# Interface edits in a minibinder for a DUF3617 domain

The target was a DUF3617 domain-containing protein from Alphaproteobacteria.

Target sequence: MRPALPAILATVLSTTFPAFAASPEWMAEDCASAAQSFFQEFEARTEMKYEGQRTDGTHAMNGTIYLENSSSDIQCSYDSEGTTMVDFVADGESWPDFAKGGKSPYMD

Starting minibinder sequence: DERRRTKKMLGRLLQALRQFRFAARNGGRAPDGSSLPTARRNLEAAIDEAFAFFAEREGEEKARRTVRMFRDAIAAVQ

The two are predicted to dock like this:
């Protein structure tokens, strides 16, 4: 039977293989939460826009957090897999240690 | 010293949220290898700890506002 061989190909449809597919939606949520945590403003409104992958393979997530009387420009950068934040930028200042869950720059 | 504890508490919260949300979007697996049920439990535990920590220091209303974002993330995944 000619179609009997495609049954083996159906097991190749197991797309569970790529465990960490990049998700702009996840990166937007993560960047928003990171910004809220950075400023300790957990009810602040945010806007996030995925800008795509750069030539070095990192993913760019740009946005704004709206504080009581101001706003801050946010950029979150993610590794090529889209699983790990590698930089967090607030108002043009880079905080890579915060991105990795290390020291908070809030005290400086 | 209280600032350092606060930062550590918030860092734990943020990391638990990242693991949970990732697992929810990626077939039930977090970047650290946790299953979705485990990542959910870890986030819930981190929320409970953070709530107790902030309620003792800043009162329950503010503590509830602080953790609301994290609780909403759990609810959004059902």
């Amino acid at each position: 039977m000619r179609p009997a061989l495609p049954a083996i190909l159906a097991t190749v449809l197991s797309t569970t293989f790529p465990a960490f597919a990049a998700s702009p939606e996840w990166m937007a949520e993560d960047c928003a939460s990171a910004a809220q945590s950075f400023f300790q403003e957990f009810e602040a409104r945010t806007e996030m826009k995925y800008e795509g992958q750069r030539t070095d393979g990192t993913h760019a997530m740009n946005g704004t957090i709206y504080l009581e009387n101001s706003s801050s420009d946010i950029q979150c950068s993610y590794d090529s897999e889209g699983t790990t934040m590698v930089d967090f930028v607030a108002d043009g200042e880079s905080w890579p240690d915060f991105a990795k869950g290390g020291k908070s720059p809030y005290m400086d | 010293d209280e600032r350092r504890r606060t930062k550590k508490m918030l860092g734990r919260l943020l990391q638990a949220l990242r693991q949970f949300r990732f697992a929810a979007r990626n077939g039930g697996r977090a970047p650290d290898g946790s299953s979705l049920p485990t990542a959910r439990r870890n986030l819930e535990a981190a929320i409970d700890e953070a709530f107790a920590f902030f309620a003792e220091r800043e009162g329950e209303e503010k503590a509830r506002r602080t953790v609301r974002m994290f609780r909403d993330a759990i609810a959004a995944v059902q």

All structures and binding effects described here were predicted by computation, not measured.

## Along the binder's first helix

The first design, R21P, was computed to be strongly unfavorable. Binder Arg21 had lain against target Glu29, hydrogen-bonding to its backbone and to Ser33. Proline cannot donate these bonds and tends to disrupt helices, which may explain why the binder could not be placed reliably.

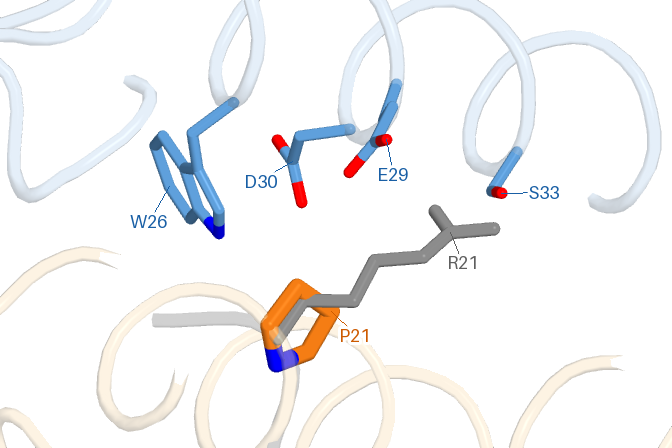
R21P overlaid on the earlier pose near target Trp26, Glu29, Asp30 and Ser33, with the old side chain gray, the new one orange and target residues blue. Dashes in these pictures mark polar contacts in a single prediction; the text follows the consensus of the predictions, so the two can differ.

With L10D and R18I together, the modelled interaction became much weaker and the pose uncertain. Binder Leu10 had rested against target Gln40 and Phe42, while Arg18 had formed a salt bridge with target Asp30. Either putting a charge beside an aromatic ring or removing the ion pair could have been responsible.

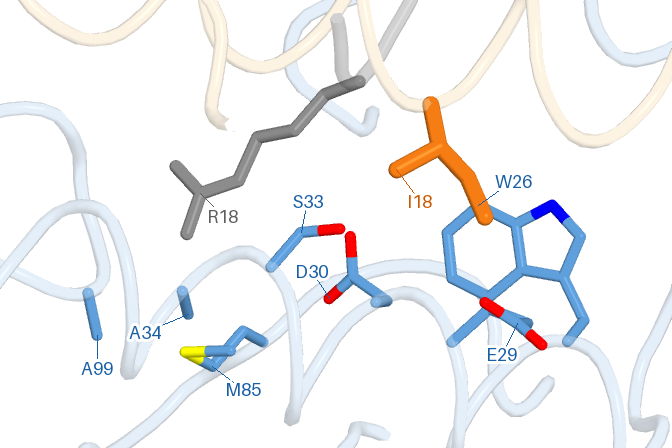
R18I near target Trp26, Glu29, Asp30 and Ser33.

The pair L17V and R65P also had a large negative predicted effect. The binder adopted a different pose, in which Val17 met target Thr16, whereas Leu17 had grazed Ser33. Pro65 lost the arginine's contact with target Glu43 and may have distorted helix 3, although the edits were not separated.

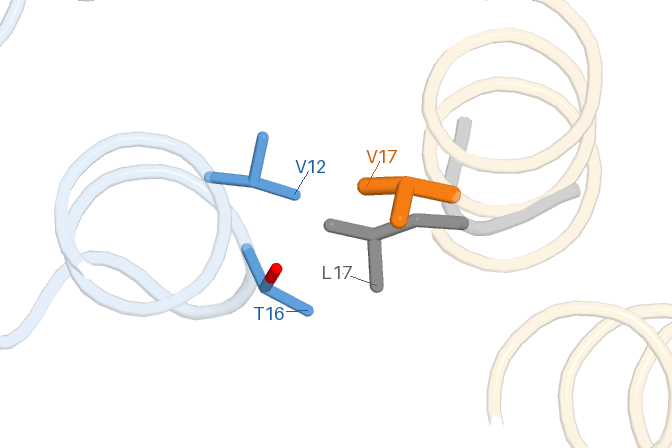
L17V near target Val12 and Thr16, with the old binder overlaid on the new pose.

K7M was expected to be a far weaker binder. Binder Lys7 had touched target Ser104, and the methionine variant had no dependable pose. The loss of charge may have mattered, but that contact alone did not explain the result.

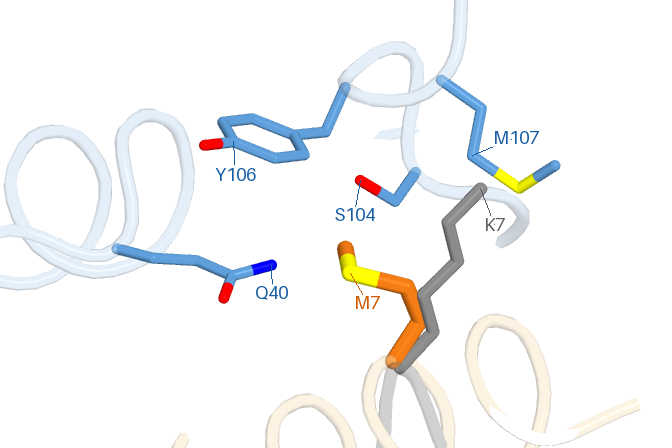
K7M overlaid on the earlier pose near target Gln40, Ser104, Tyr106 and Met107.

R3L was likewise computed to be very unfavorable, leaving the binding mode unresolved. Binder Arg3 had leaned on target Met107, a neighbor that should suit leucine, so the contacts offered no clear reason. The starting design remained the current lead.

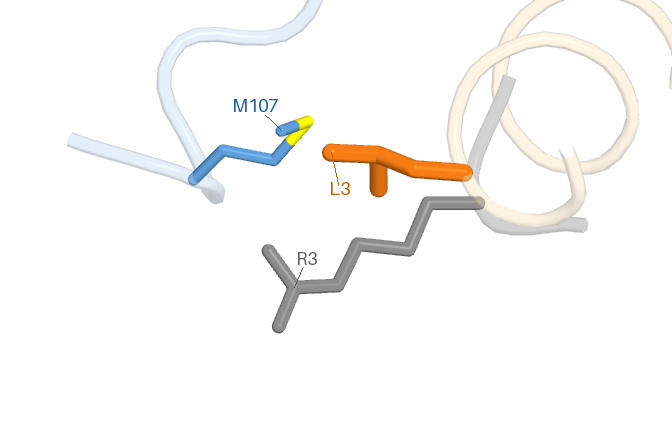
R3L overlaid on the earlier pose beside target Met107.

## The helix 1 face between positions 7 and 22

L14Y with Q15N made the modelled interaction much stronger. Binder Leu14 had touched target Ser33 and Ala34; the larger Tyr14 also reached Ser37, Met85 and Phe98 and hydrogen-bonded to Asp30. Asn15 settled against target Lys100 and Gly101, which Gln15 had only brushed.

The pose shifted as well. Binder Arg3 gained target Trp95, Arg5 gained Pro105, and Lys7 exchanged Ser104 for a hydrogen bond to the Phe38 backbone, while Arg21 let go of Glu29. The closer fit probably helped, but neither edit could be credited alone. Both were carried forward in the current lead.

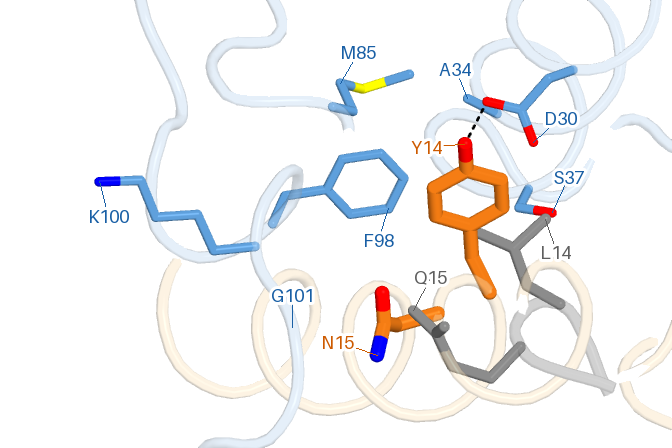
L14Y and Q15N among target Asp30, Ala34, Ser37, Met85, Phe98, Lys100 and Gly101.

The predicted effect of K7H was negative. Binder His7 still touched target Phe38 and Trp95 but lacked the hydrogen bond to the Phe38 backbone, and binder Arg5 lost Pro105. Lysine's long, flexible chain apparently let it lie along the rings while delivering an amine to the backbone.

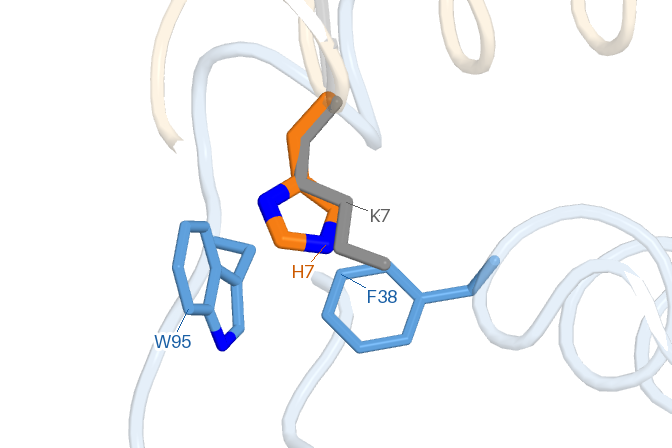
K7H beside target Phe38 and Trp95.

F22S was expected to be a weaker binder. The binder's phenylalanine had covered target Trp26 and Thr83, whereas serine scarcely reached Trp26, and binder Arg21 lost its bond to Ser33. New hydrogen bonds from Asn15 to the target backbone at Phe98 and Ala99 seemingly did not compensate for the missing ring.

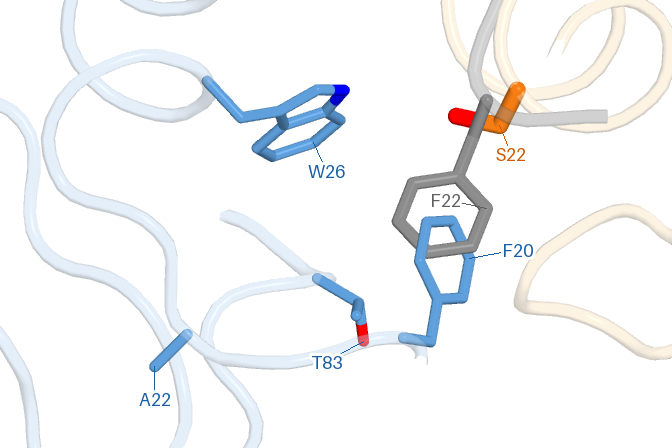
F22S near target Phe20, Ala22, Trp26 and Thr83.

N15R sharply weakened the modelled interaction, and no trustworthy pose emerged. Binder Asn15 had sat against target Lys100 and Gly101, where a long cationic side chain might be crowded or repelled by the lysine.

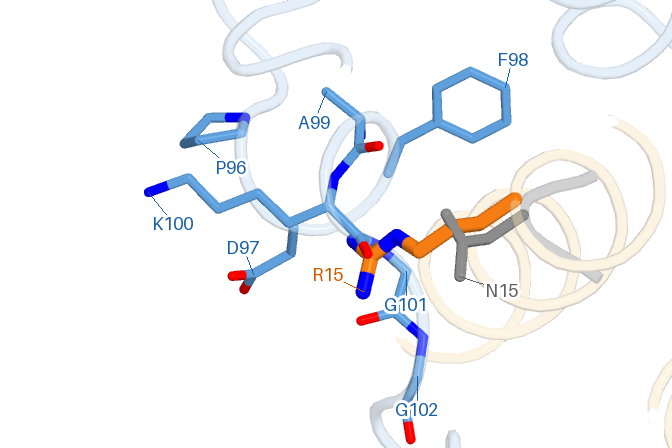
N15R overlaid on the earlier pose beside the target segment from Pro96 to Gly102.

Y14W was computed to be highly unfavorable. Binder Trp14 touched the same target residues as tyrosine but made no hydrogen bond to Asp30. Binder Arg21 also lost its bond to target Ser33, and Pro31 left Thr83. The indole may have added bulk without satisfying the site's polar groups.

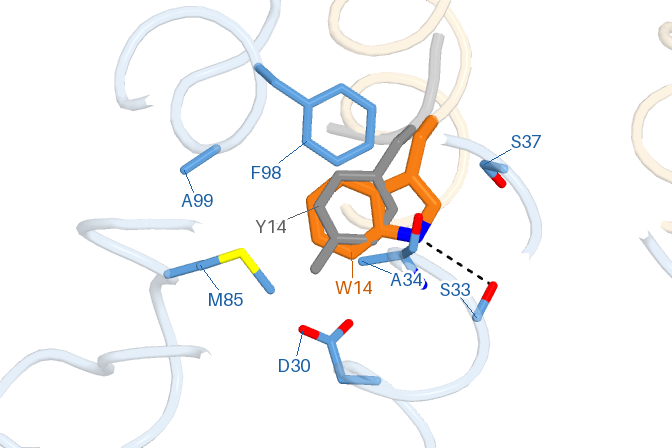
Y14W among target Asp30, Ser33, Ala34, Ser37, Met85 and Phe98.

## Around target Gln40 and Pro105

Combining T6L and F54V had a strongly negative predicted effect and left the binder's position in doubt. Binder Phe54, in helix 2, had rested on target Gln40, which Thr6 only skimmed. Valine may have been too short, or leucine too bulky; the pair could not distinguish these explanations.

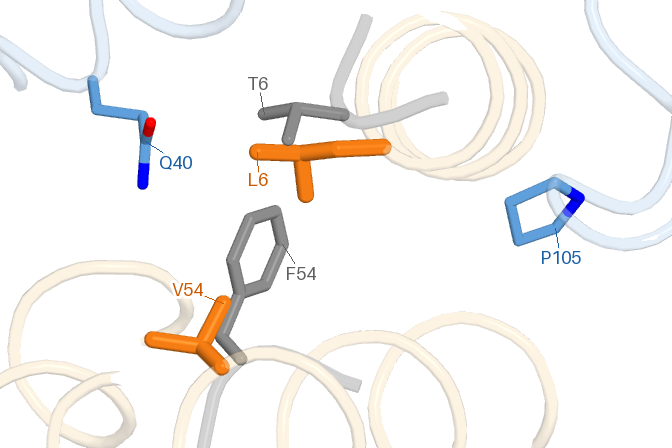
F54V and T6L overlaid on the earlier pose near target Gln40 and Pro105.

K8R left the modelled interaction essentially unchanged and was not kept. Binder position 8 moved from target Pro105 to Asp97, Arg3 gained a salt bridge with Asp91, and Asn15 bonded to the Asp97 backbone. These gains may have been offset as binder Arg5 and Met9 left Pro105 and Leu10 left Phe38.

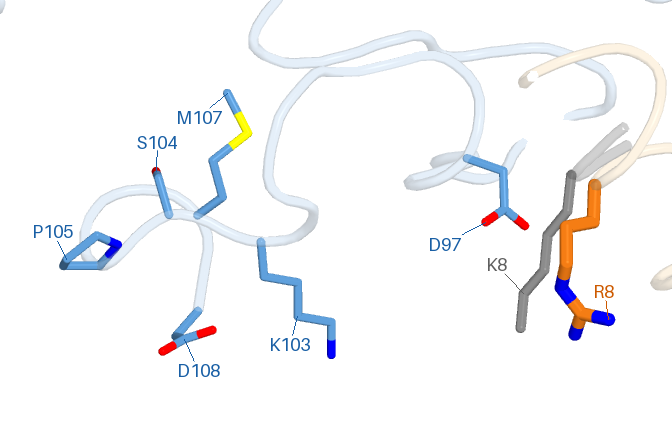
K8R near target Asp97, Ser104, Pro105 and Met107.

The design with F53M and F54Q was expected to be a much weaker binder. Binder Phe53 had contacted target Pro105 and Tyr106, but methionine found no lasting partner, and Gln54 only grazed Gln40. The pose shifted, with binder Arg5 and Met9 losing Pro105 and Leu10 losing Phe38. One or both rings may have braced the binder.

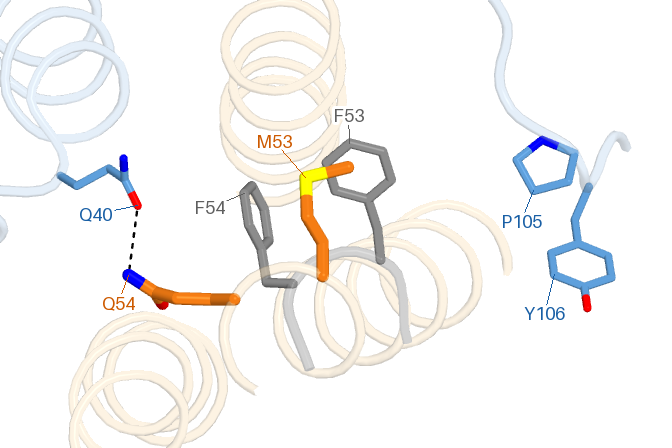
F53M and F54Q near target Gln40, Pro105 and Tyr106.

L10I was computed to be about neutral, so leucine stayed. Binder Ile10 kept target Phe98 and traded Phe38 and Gln40 for Ser37, while Tyr14 lost Phe98 and Thr66 lost its hydrogen bond to Gln40. A hydrophobic side chain of the same size appeared sufficient despite these rearrangements.

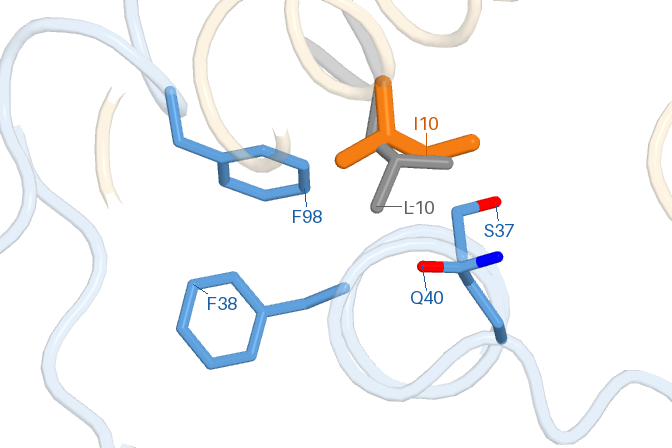
L10I among target Ser37, Phe38, Gln40 and Phe98.

For K8I with M69L, the predicted effect was negative. Binder Ile8 touched target Gly102 instead of Pro105, and Leu69 retained methionine's contact with Phe42. Binder Arg12 and Asn15 gained hydrogen bonds to the target backbone, but Leu10 lost Phe38 and Thr66 its bond to Gln40. Those losses also accompanied the neutral L10I, so the cause remained unclear.

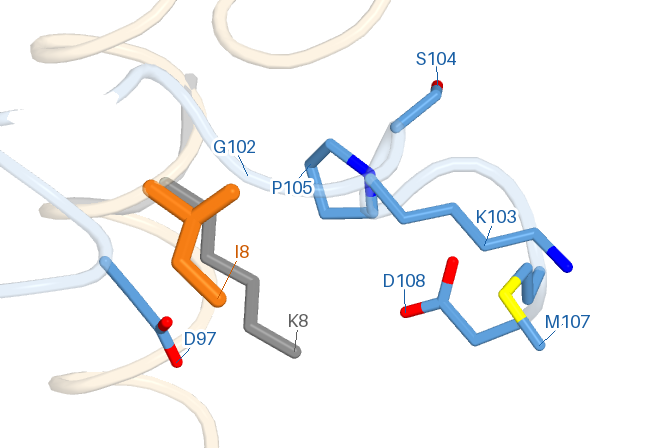
K8I near target Asp97, Gly102 and Pro105.

## The target's Ser33 to Gln40 stretch and the binder loop

Y14Q strengthened the modelled interaction. Binder Gln14 gave up tyrosine's contacts with target Asp30 and Met85, but hydrogen-bonded to Ser33 and Ser37 while still touching Ala34 and Phe98. Its amide probably matched the serine hydroxyls better than either aromatic ring had. The gain came even though binder Arg5, Met9 and Phe53 all lost target Pro105, and this design became the current lead.

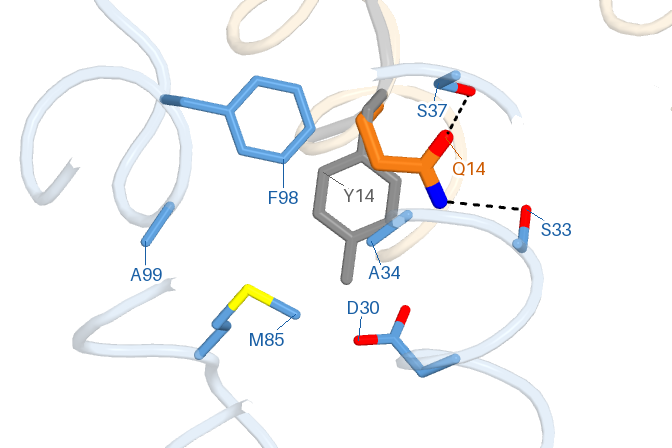
Y14Q among target Asp30, Ser33, Ala34, Ser37, Met85 and Phe98.

R29E had no appreciable predicted effect and was not retained. Neither side chain at this binder loop position engaged the target consistently, which probably explains why a charge reversal was tolerated.

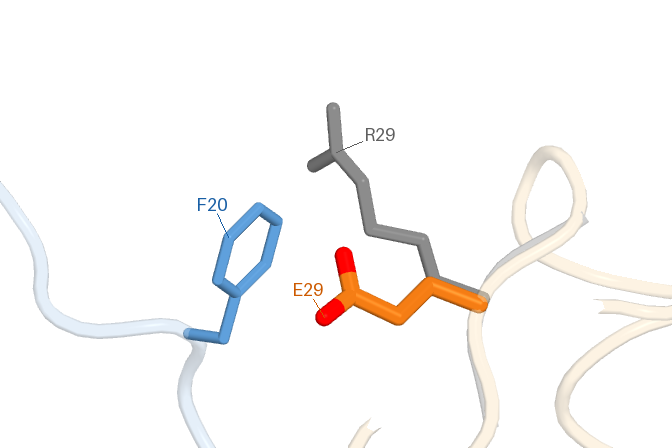
R29E with target Phe20.

L10T was computed to be markedly unfavorable, and the complex could no longer be modelled with confidence. Binder Leu10 had lain against target Gln40 and Phe98. Because the similarly branched isoleucine had been tolerated, threonine's smaller size and polar hydroxyl were the likelier causes.

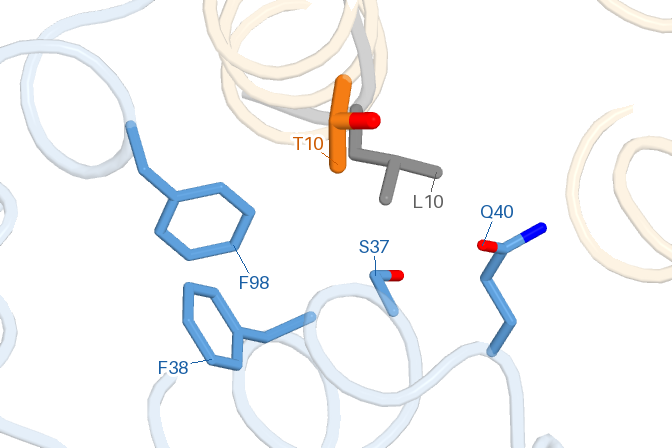
L10T overlaid on the earlier pose near target Ser37, Phe38, Gln40 and Phe98.

## The interface as a whole

The best design carried L14Q and Q15N relative to the start. It had a confidently modelled interface and was expected to be a far stronger binder than the starting design.

Final sequence: DERRRTKKMLGRLQNALRQFRFAARNGGRAPDGSSLPTARRNLEAAIDEAFAFFAEREGEEKARRTVRMFRDAIAAVQ

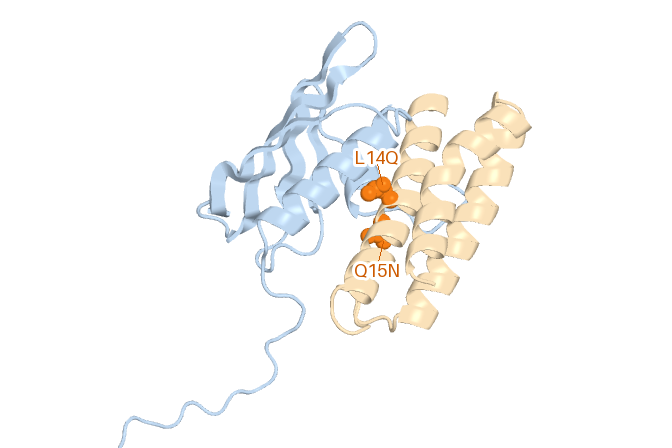
The final complex, with the target pale blue, the binder pale orange and the side chains that differ from the start as orange spheres.

The predictions favored a helix 1 face that mixed polar and hydrophobic side chains. At binder position 14 they preferred glutamine, hydrogen-bonded to target Ser33 and Ser37, over tyrosine and especially tryptophan. Beside it, compact Asn15 suited target Lys100 and Gly101 far better than arginine. Position 10 called for leucine or isoleucine against target Phe98, position 22 for a large side chain such as phenylalanine on Trp26, and position 7 for lysine reaching the Phe38 backbone.

Arginines completed this face in the final model: binder Arg3, Arg18 and Arg25 formed salt bridges with target Glu93, Asp30 and Glu29, respectively, and Arg21 lay against Trp26. From helix 3, binder Thr66, Met69 and Phe70 gathered around target Phe42, with Thr66 also bonding to Gln40. Of these positions, only 3 and 21 were edited alone, and both favored arginine over the replacement tried in the starting design.

The predictions argued against helical prolines, small polar residues at binder positions 10 and 22 and, on the evidence of paired edits only, removing the rings at 53 and 54. Arginine at position 8 and glutamate at 29 made little computed difference. Overall, they favored matching each side chain to the target's local chemistry over simply adding contact area.